# Editing a minibinder against a Synechococcus acyltransferase

The target is an acyltransferase from Synechococcus sp. LTW-R, or possibly one domain of it. Its binding site is a largely hydrophobic surface formed by helices and a connecting loop.

Target sequence: MPKNPRDGIFLVKAAARRYLQLVLMNTLPFSTWRVFVLRLCGVHIGKDCYVGFGVMVDTNYPELITIGNSVTISHSCYIFTHTQTPALSRLGKTFDSVKGVKLFSGAWIGASSLILPGAVVEEDCMVGAGSTVRGTLRKGCLYMGNPAKLVREIFRDSY

Starting binder, 91 residues: SHMLKQSFRVIAILAEMIDPKNEDLLKEFFDNLEKDLKQFRKENPGVGDPNIDAILGIIADFRKDPEDFAKYGAEEGLKKVAKLLREIAAQ

Co-folded model of the target and the binder:
Amino acid sequence: MPKNPRDGIFLVKAAARRYLQLVLMNTLPFSTWRVFVLRLCGVHIGKDCYVGFGVMVDTNYPELITIGNSVTISHSCYIFTHTQTPALSRLGKTFDSVKGVKLFSGAWIGASSLILPGAVVEEDCMVGAGSTVRGTLRKGCLYMGNPAKLVREIFRDSY
Amino acid sequence: SHMLKQSFRVIAILAEMIDPKNEDLLKEFFDNLEKDLKQFRKENPGVGDPNIDAILGIIADFRKDPEDFAKYGAEEGLKKVAKLLREIAAQ
């Protein structure tokens, strides 16, 4: 719930994050710098991650995004942590929400995928290009589509 | 290379946006930058050497005492890094 002075500062910071991402995520040639930009925006990112060109993250609540180690986020993916209408409407009262996103270690997000608020992509899970991810995607599996659905297991862990 | 040279203009913007008190971000920024500058020098001998040496000196000052640098030196140091990166990119 935003407040008047905090709302103003909050919105300015969100706008600054948007300009930062629009310029930097499309111009920096190496993933290590694109990872740095996301960390500068407040995203929690582990080691050895790859972040493609044009990857965008939520400008309002980037700190609610947690990315593990050895995660690949292919080009043009977008990670959302909120739905919020700026216009006053009945839809805002019904559907506005803020939910974190967790991409666990080894996850591979295919190009041009949308990661929706509350999404959890478990360890070594692969998401096919162009997918819309919501809910929890089970470790070691391939998911595809809009919404992303289980296609098959990639790894069978047995002991 | 040509790609690294063009990226220095963007990296200069990043230098201006780092909270100078955030030691962890300073470390990551300088680690990435040092790697890129050394690679650029290998690929472009003699290009921008005084400016590269100046930036590497600032990075060395950070590494001698990161906490002290973050507290007293980072604001001025980051401004100078941004200026020097833009000068390298303009050559």

On the target, the helices present Leu20, Leu24, Thr27, Thr32, Trp33, Phe36, Val37, Arg39 and Leu40, while the loop carries Leu28, Pro29 and Phe30. The binder faces them with its first two helices and the loop between.

All structures and outcomes here come from computed predictions, not from measurements of binding. Each variant makes one edit to the best design so far, called the reference, and is compared with it.

## I18L

Q: What happens when Ile18, in the binder's loop, becomes leucine?

A: The prediction is essentially unchanged. Leucine lies against the target's Phe36 just as isoleucine does, although binder Leu14 loses touch with target Val37. Either of these similar hydrophobic side chains seems to serve, and the starting design remains the reference.

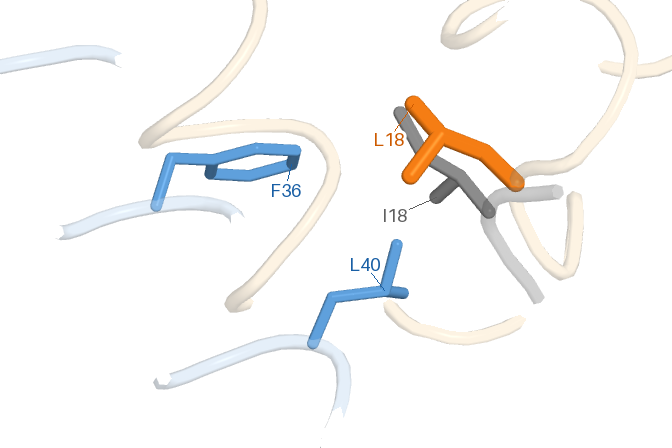
I18L beside the target's Phe36 and Leu40, with the old side chain in gray, the new one in orange and target residues in blue. The close-ups each come from a single predicted structure, whose polar contacts are dashed; the text goes by what most predictions agree on, which may be fewer bonds.

## M17A

Q: How does the binder fare with alanine in place of Met17, in its first helix?

A: There is no clear predicted change. Methionine reaches the target's Leu20, whereas alanine only grazes target Leu40. Since most of the side chain can go, its contact probably contributes little. The reference keeps Met17.

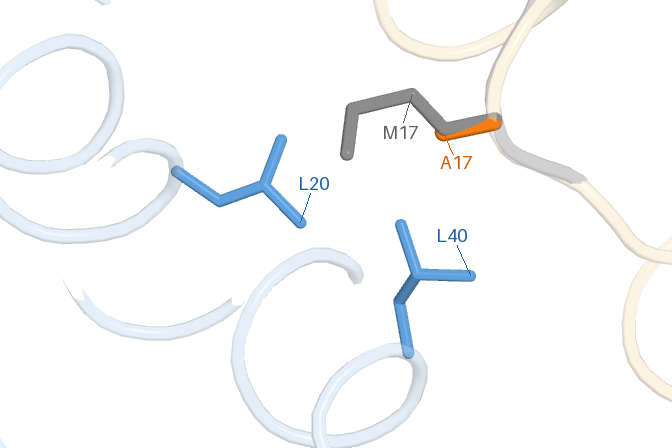
M17A with the target's Leu20 and Leu40.

## D36T

Q: What comes of replacing Asp36, in the binder's second helix, with threonine?

A: This brings a large predicted gain. Both residues hydrogen-bond to the target's Trp33, but threonine does so without a charge, which may suit these hydrophobic surroundings better.

Contacts also shift elsewhere. Binder Ser7 and Asn32 gain hydrogen bonds to the backbone of target Thr27 and Thr32, respectively, and binder Ile11 meets target Leu28. Binder Ser7 leaves target Pro29, and binder Leu14 leaves target Leu24. D36T is carried forward in the new reference.

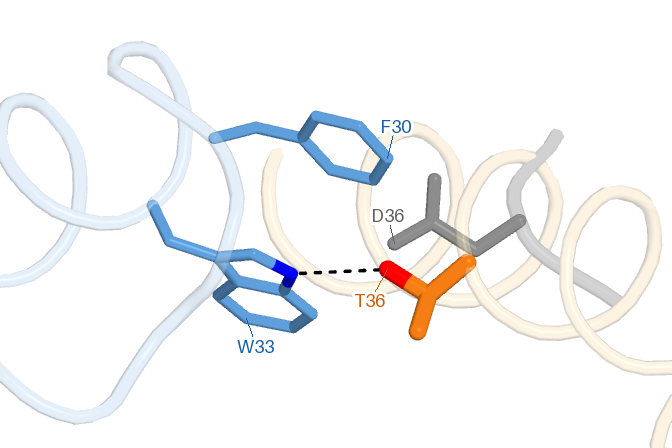
D36T with the target's Phe30 and Trp33.

## I13F

Q: What does phenylalanine do in place of Ile13, in the binder's first helix?

A: The predicted outcome is about level. Isoleucine only brushes the target's Leu24, and the larger ring rests on it more fully. That extra contact brings no evident benefit, suggesting a tolerant position at the edge of the interface. Ile13 stays.

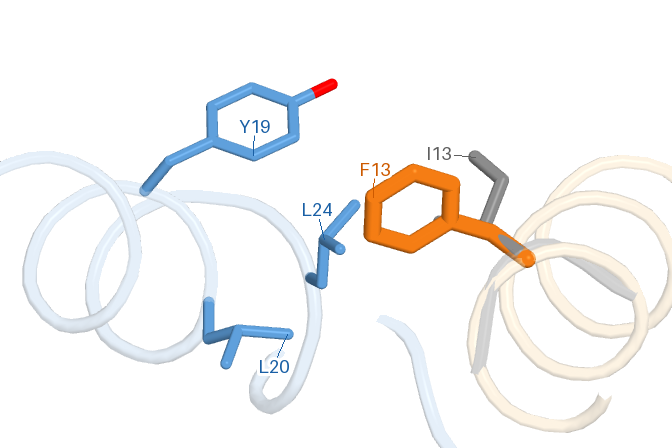
I13F with the target's Tyr19, Leu20 and Leu24.

## S7L

Q: Suppose Ser7, in the binder's first helix, becomes leucine. What follows?

A: A predicted loss follows. Leucine contacts the target's Pro29 and Phe30 but cannot make serine's hydrogen bond to the backbone of target Thr27. Binder Ile11 also parts from target Leu28, binder Lys35 parts from target Phe30, and binder Asn32 loses a hydrogen bond to target Thr32. The added bulk may unsettle the fit, so serine is retained.

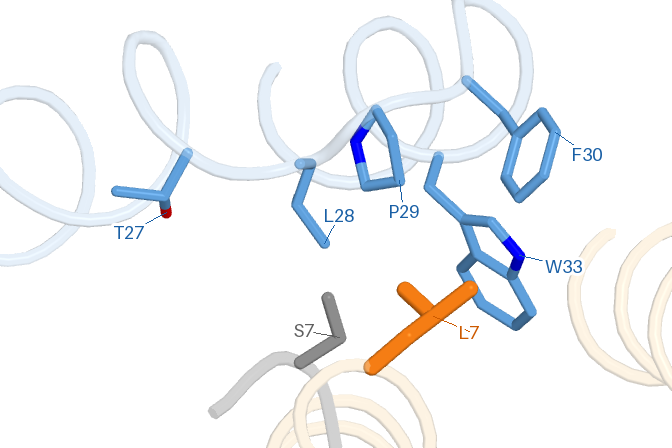
S7L with the target's Thr27, Leu28, Pro29, Phe30 and Trp33.

## L14F

Q: How does phenylalanine compare with Leu14, in the binder's first helix?

A: It gives a predicted loss. Leucine sits against the target's Trp33, Phe36 and Val37. Phenylalanine keeps those partners and adds target Leu20, Leu24 and Leu28. Touching more residues need not mean fitting better, and the rigid ring may crowd a space that suits leucine. The reference is unchanged.

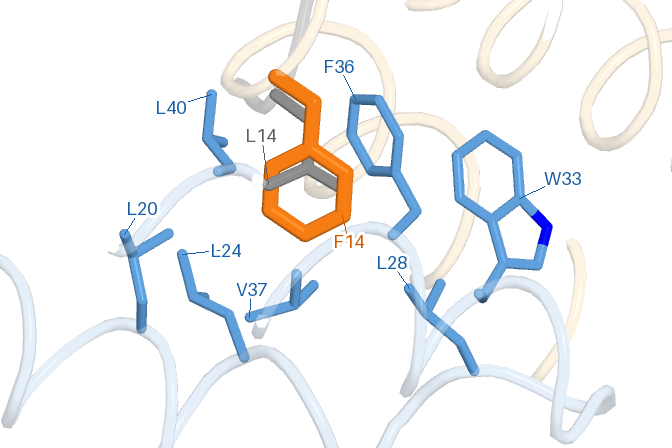
L14F among the target's Leu20, Leu24, Leu28, Trp33, Phe36, Val37 and Leu40.

## L14Q

Q: What if the binder's Leu14 becomes glutamine?

A: The predicted loss is large. The variant cannot be placed reliably on the target, so its contacts are unknown. A likely reason is that a polar amide would give up water to sit among the target's Trp33, Phe36 and Val37, with few hydrogen-bond partners in return. Leu14 stays.

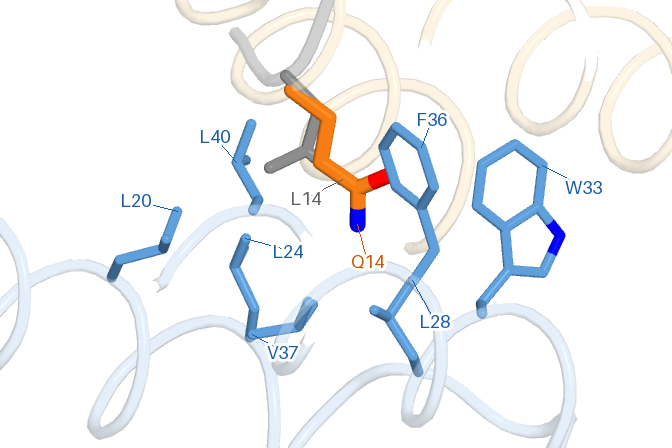
L14Q with the target's Leu20, Leu24, Leu28, Trp33, Phe36, Val37 and Leu40.

## I11L

Q: What is the effect of exchanging Ile11, in the binder's first helix, for leucine?

A: The exchange produces a predicted loss. Both side chains touch the target's Leu28 and Trp33, so the contacts do not explain it. Isoleucine branches closer to the backbone, and that shape may fit more snugly. The reference keeps it.

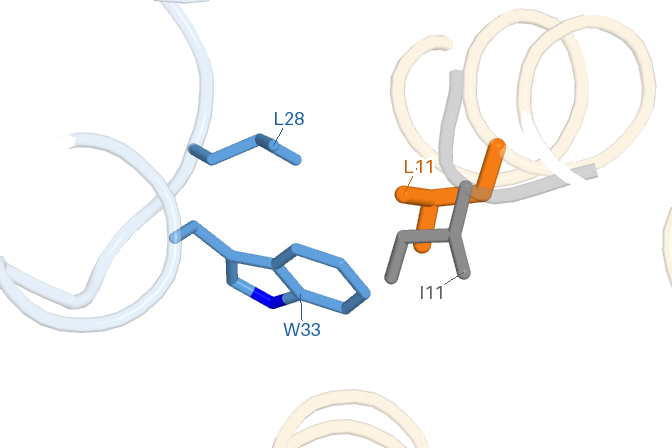
I11L with the target's Leu28 and Trp33.

## T36V

Q: What happens when the binder's Thr36 becomes valine?

A: The variant shows a large predicted loss. Valine has nearly threonine's shape, with a methyl in place of the hydroxyl. It rests against the target's Phe30 and Trp33 but cannot hydrogen-bond to the latter. Binder Ser7 also loses its bond to target Thr27, and binder Lys35 leaves target Phe30.

Together, aspartate, threonine and valine suggest that this position favors a hydrogen-bonding group without a charge. Thr36 stays.

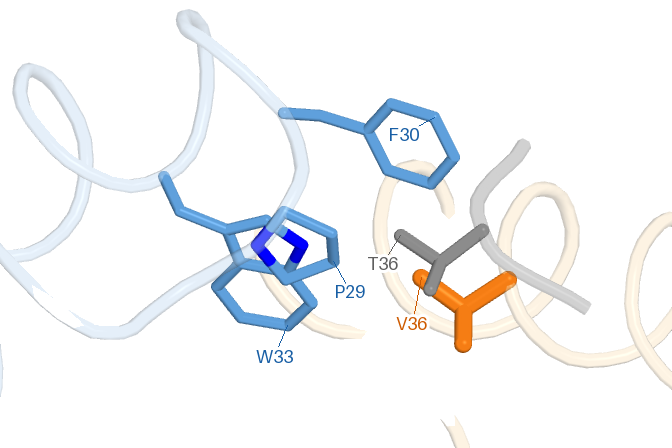
T36V with the target's Pro29, Phe30 and Trp33.

## I11K

Q: How does the design respond to lysine in place of the binder's Ile11?

A: It takes a large predicted loss. Isoleucine nestles against the target's Leu28 and Trp33, whereas the lysine variant yields no dependable model of the complex. Burying a charge between those hydrophobic residues would probably be costly. Ile11 remains in the reference.

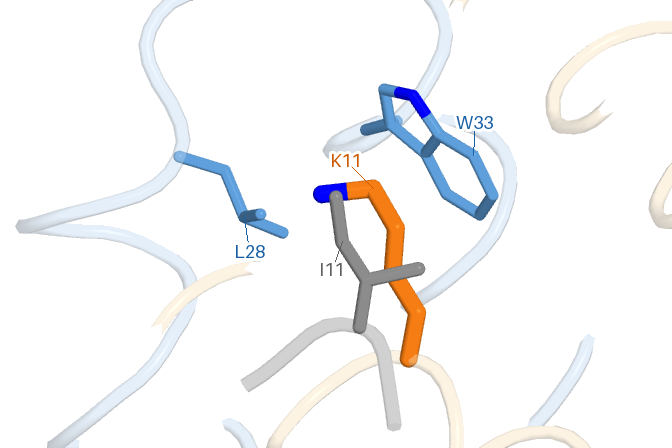
I11K with the target's Leu28 and Trp33.

## E28D

Q: What does changing Glu28, in the binder's second helix, to aspartate do?

A: It yields a predicted gain. Aspartate keeps the salt bridge to the target's Arg39 and the contact with target Phe36, while giving up glutamate's additional packing against that arginine. Binder Leu25 gains contact with target Leu40. The shorter side chain may hold the charge pair with less flexibility or let the helix settle closer. E28D joins D36T in the reference.

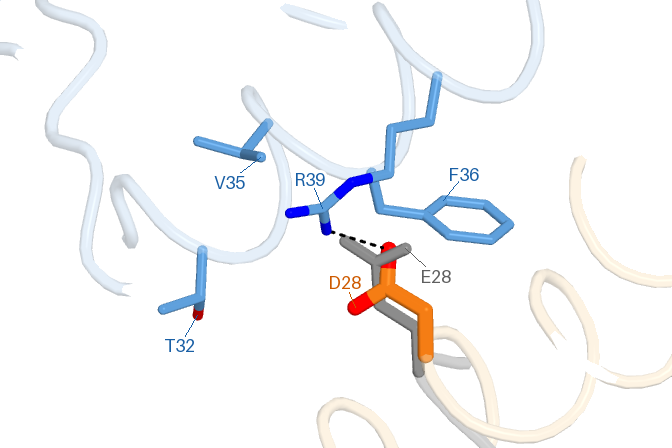
E28D with the target's Thr32, Val35, Phe36 and Arg39.

## V10L

Q: What results from putting leucine in place of Val10, in the binder's first helix?

A: The result is a predicted loss. Like valine, leucine touches the target's Leu24 and Leu28. Nearby, binder Leu14 gains contact with target Leu24 as binder Ile13 loses it. The longer side chain may nudge the helix into a less favorable position. The edit is dropped.

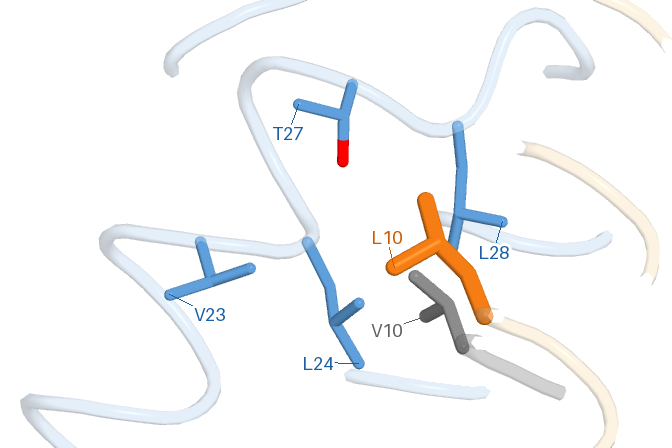
V10L with the target's Val23, Leu24, Thr27 and Leu28.

## N32H

Q: How does histidine fare in place of Asn32, in the binder's second helix?

A: A large predicted loss results. Asparagine hydrogen-bonds to the target's Thr32 and lies against both it and Trp33. Histidine keeps the same neighbors and bonds to the Thr32 backbone, so the contacts alone hardly account for so large a drop. Its ring may be too bulky or present its polar atoms at less suitable angles. Asn32 stays.

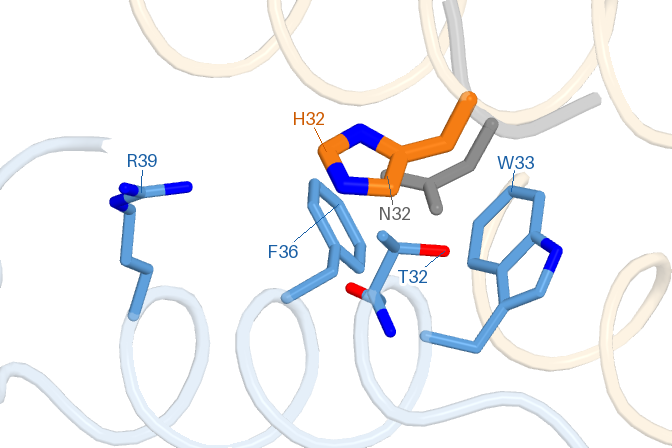
N32H with the target's Thr32, Trp33, Phe36 and Arg39.

## L14M

Q: What happens with methionine at the binder's Leu14?

A: Methionine brings a predicted loss. It keeps the target's Trp33 and Phe36 and reaches Leu20, Leu28 and Leu40, but lets go of Val37. Binder Met17 gains target Leu40, while binder Ile13 loses target Leu24. Taken with phenylalanine and glutamine, this suggests that the position needs leucine's compact, branched shape as well as its hydrophobicity. Leucine is kept.

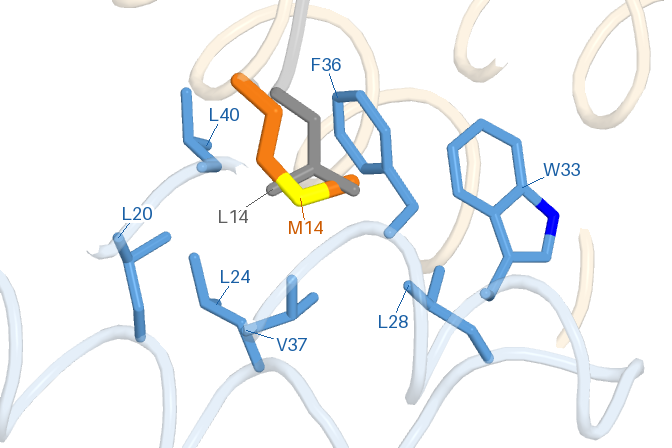
L14M among the target's Leu20, Leu24, Leu28, Trp33, Phe36, Val37 and Leu40.

## V10P

Q: What comes of replacing the binder's Val10 with proline?

A: The edit delivers a predicted gain. Valine rests on the target's Leu24 and Leu28, whereas proline only skims those two and Thr27. Binder Leu14 now reaches target Leu28. Proline often disrupts helices, but here its compact ring, or a slight bend in the backbone, may let neighboring residues seat better. V10P joins E28D and D36T in the reference.

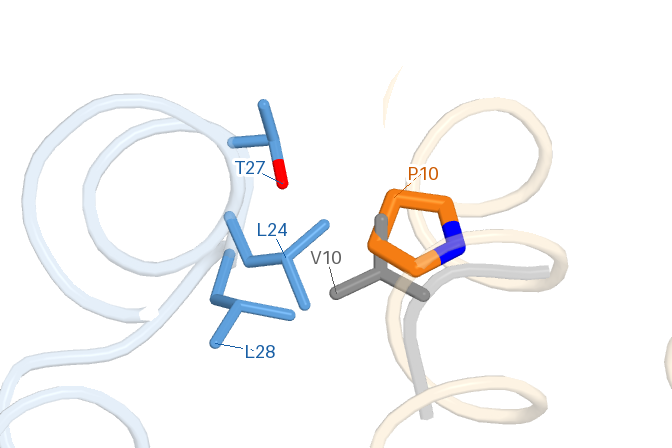
V10P with the target's Leu24, Thr27 and Leu28.

## I18R

Q: What if Ile18, in the binder's loop, becomes arginine?

A: The predicted loss is large, and no trustworthy binding arrangement emerges. Isoleucine covers the target's Phe36, as leucine also can. A long, positively charged side chain is probably a poor partner for this hydrophobic patch. The reference keeps Ile18.

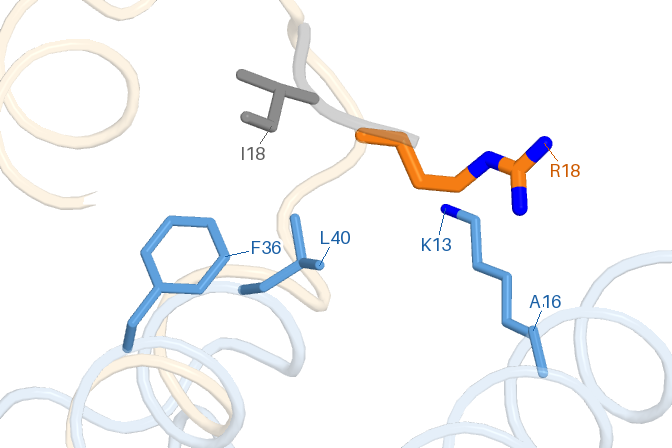
I18R, with the variant laid onto the reference's pose, beside the target's Lys13, Ala16, Phe36 and Leu40.

## P10I

Q: How does isoleucine compare with the binder's Pro10?

A: It causes a large predicted loss. Isoleucine makes fuller contact with the target's Leu24 and Leu28, but binder Leu4, Ile13 and Leu14 lose target Pro29, Leu24 and Leu28, respectively. As with leucine here, bulk seems to come at the neighbors' expense, and any backbone effect of proline is gone too. Pro10 stays.

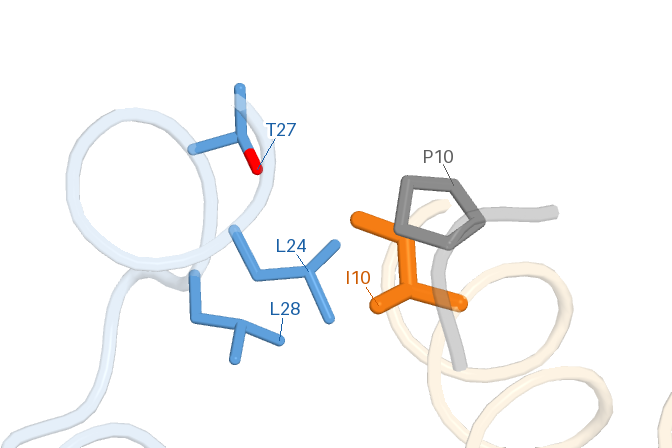
P10I with the target's Leu24, Thr27 and Leu28.

## N32F

Q: What does phenylalanine do in place of the binder's Asn32?

A: It leads to a large predicted loss, with the binder's placement too uncertain to interpret. In the current reference, asparagine hydrogen-bonds to the target's Thr32 side chain and to the backbone of Thr32 and Trp33. Phenylalanine's side chain can make none of these bonds and, like histidine, may be too large. Asn32 is retained.

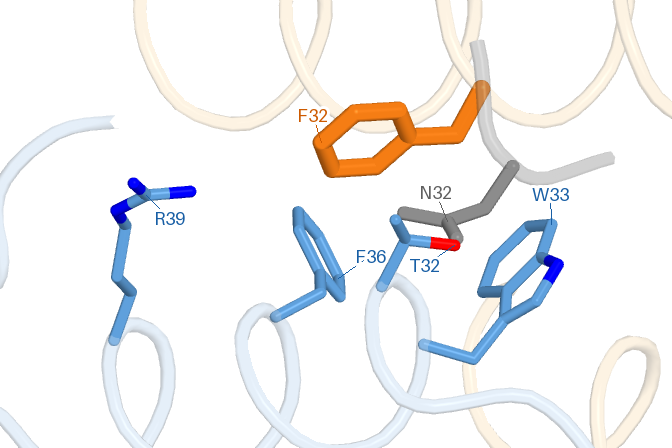
N32F with the target's Thr32, Trp33, Phe36 and Arg39.

## The resulting design

The best design overall is V10P/E28D/D36T. It shows a large predicted gain over the start, and its interface is modelled with confidence.

Final sequence: SHMLKQSFRPIAILAEMIDPKNEDLLKDFFDNLEKTLKQFRKENPGVGDPNIDAILGIIADFRKDPEDFAKYGAEEGLKKVAKLLREIAAQ

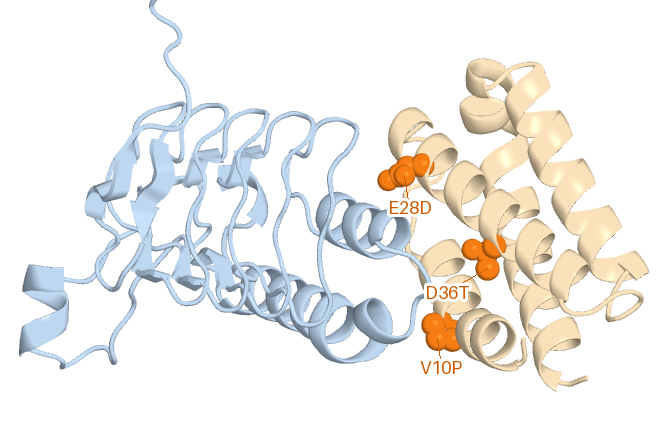
The whole final complex, with the target in pale blue, the binder in pale orange and side chains that differ from the start as orange spheres.

## What this target wants from a binder

The predictions favor a closely fitted hydrophobic core around the target's Leu28, Trp33, Phe36 and Val37. On the binder, that means isoleucine at 11, leucine at 14, and isoleucine or leucine at 18. Binder Leu25, Phe29 and Leu33 also line this core, though no variant tests them.

Beside the core, the predictions favor small polar side chains on the binder's second helix: aspartate at 28 to pair with target Arg39, asparagine at 32 to bond with target Thr32 and the adjoining backbone, and threonine at 36 to bond with target Trp33. In the first helix, proline does best among the residues tried at 10, and serine does better than leucine at 7. Positions 13 and 17 appear more forgiving.

The changes to avoid, by these predictions, are polar or charged side chains at binder positions 11, 14 and 18, rings at 32, loss of the hydrogen bond at 36, and added bulk at 7, 10 or 14, even when it reaches more of the target.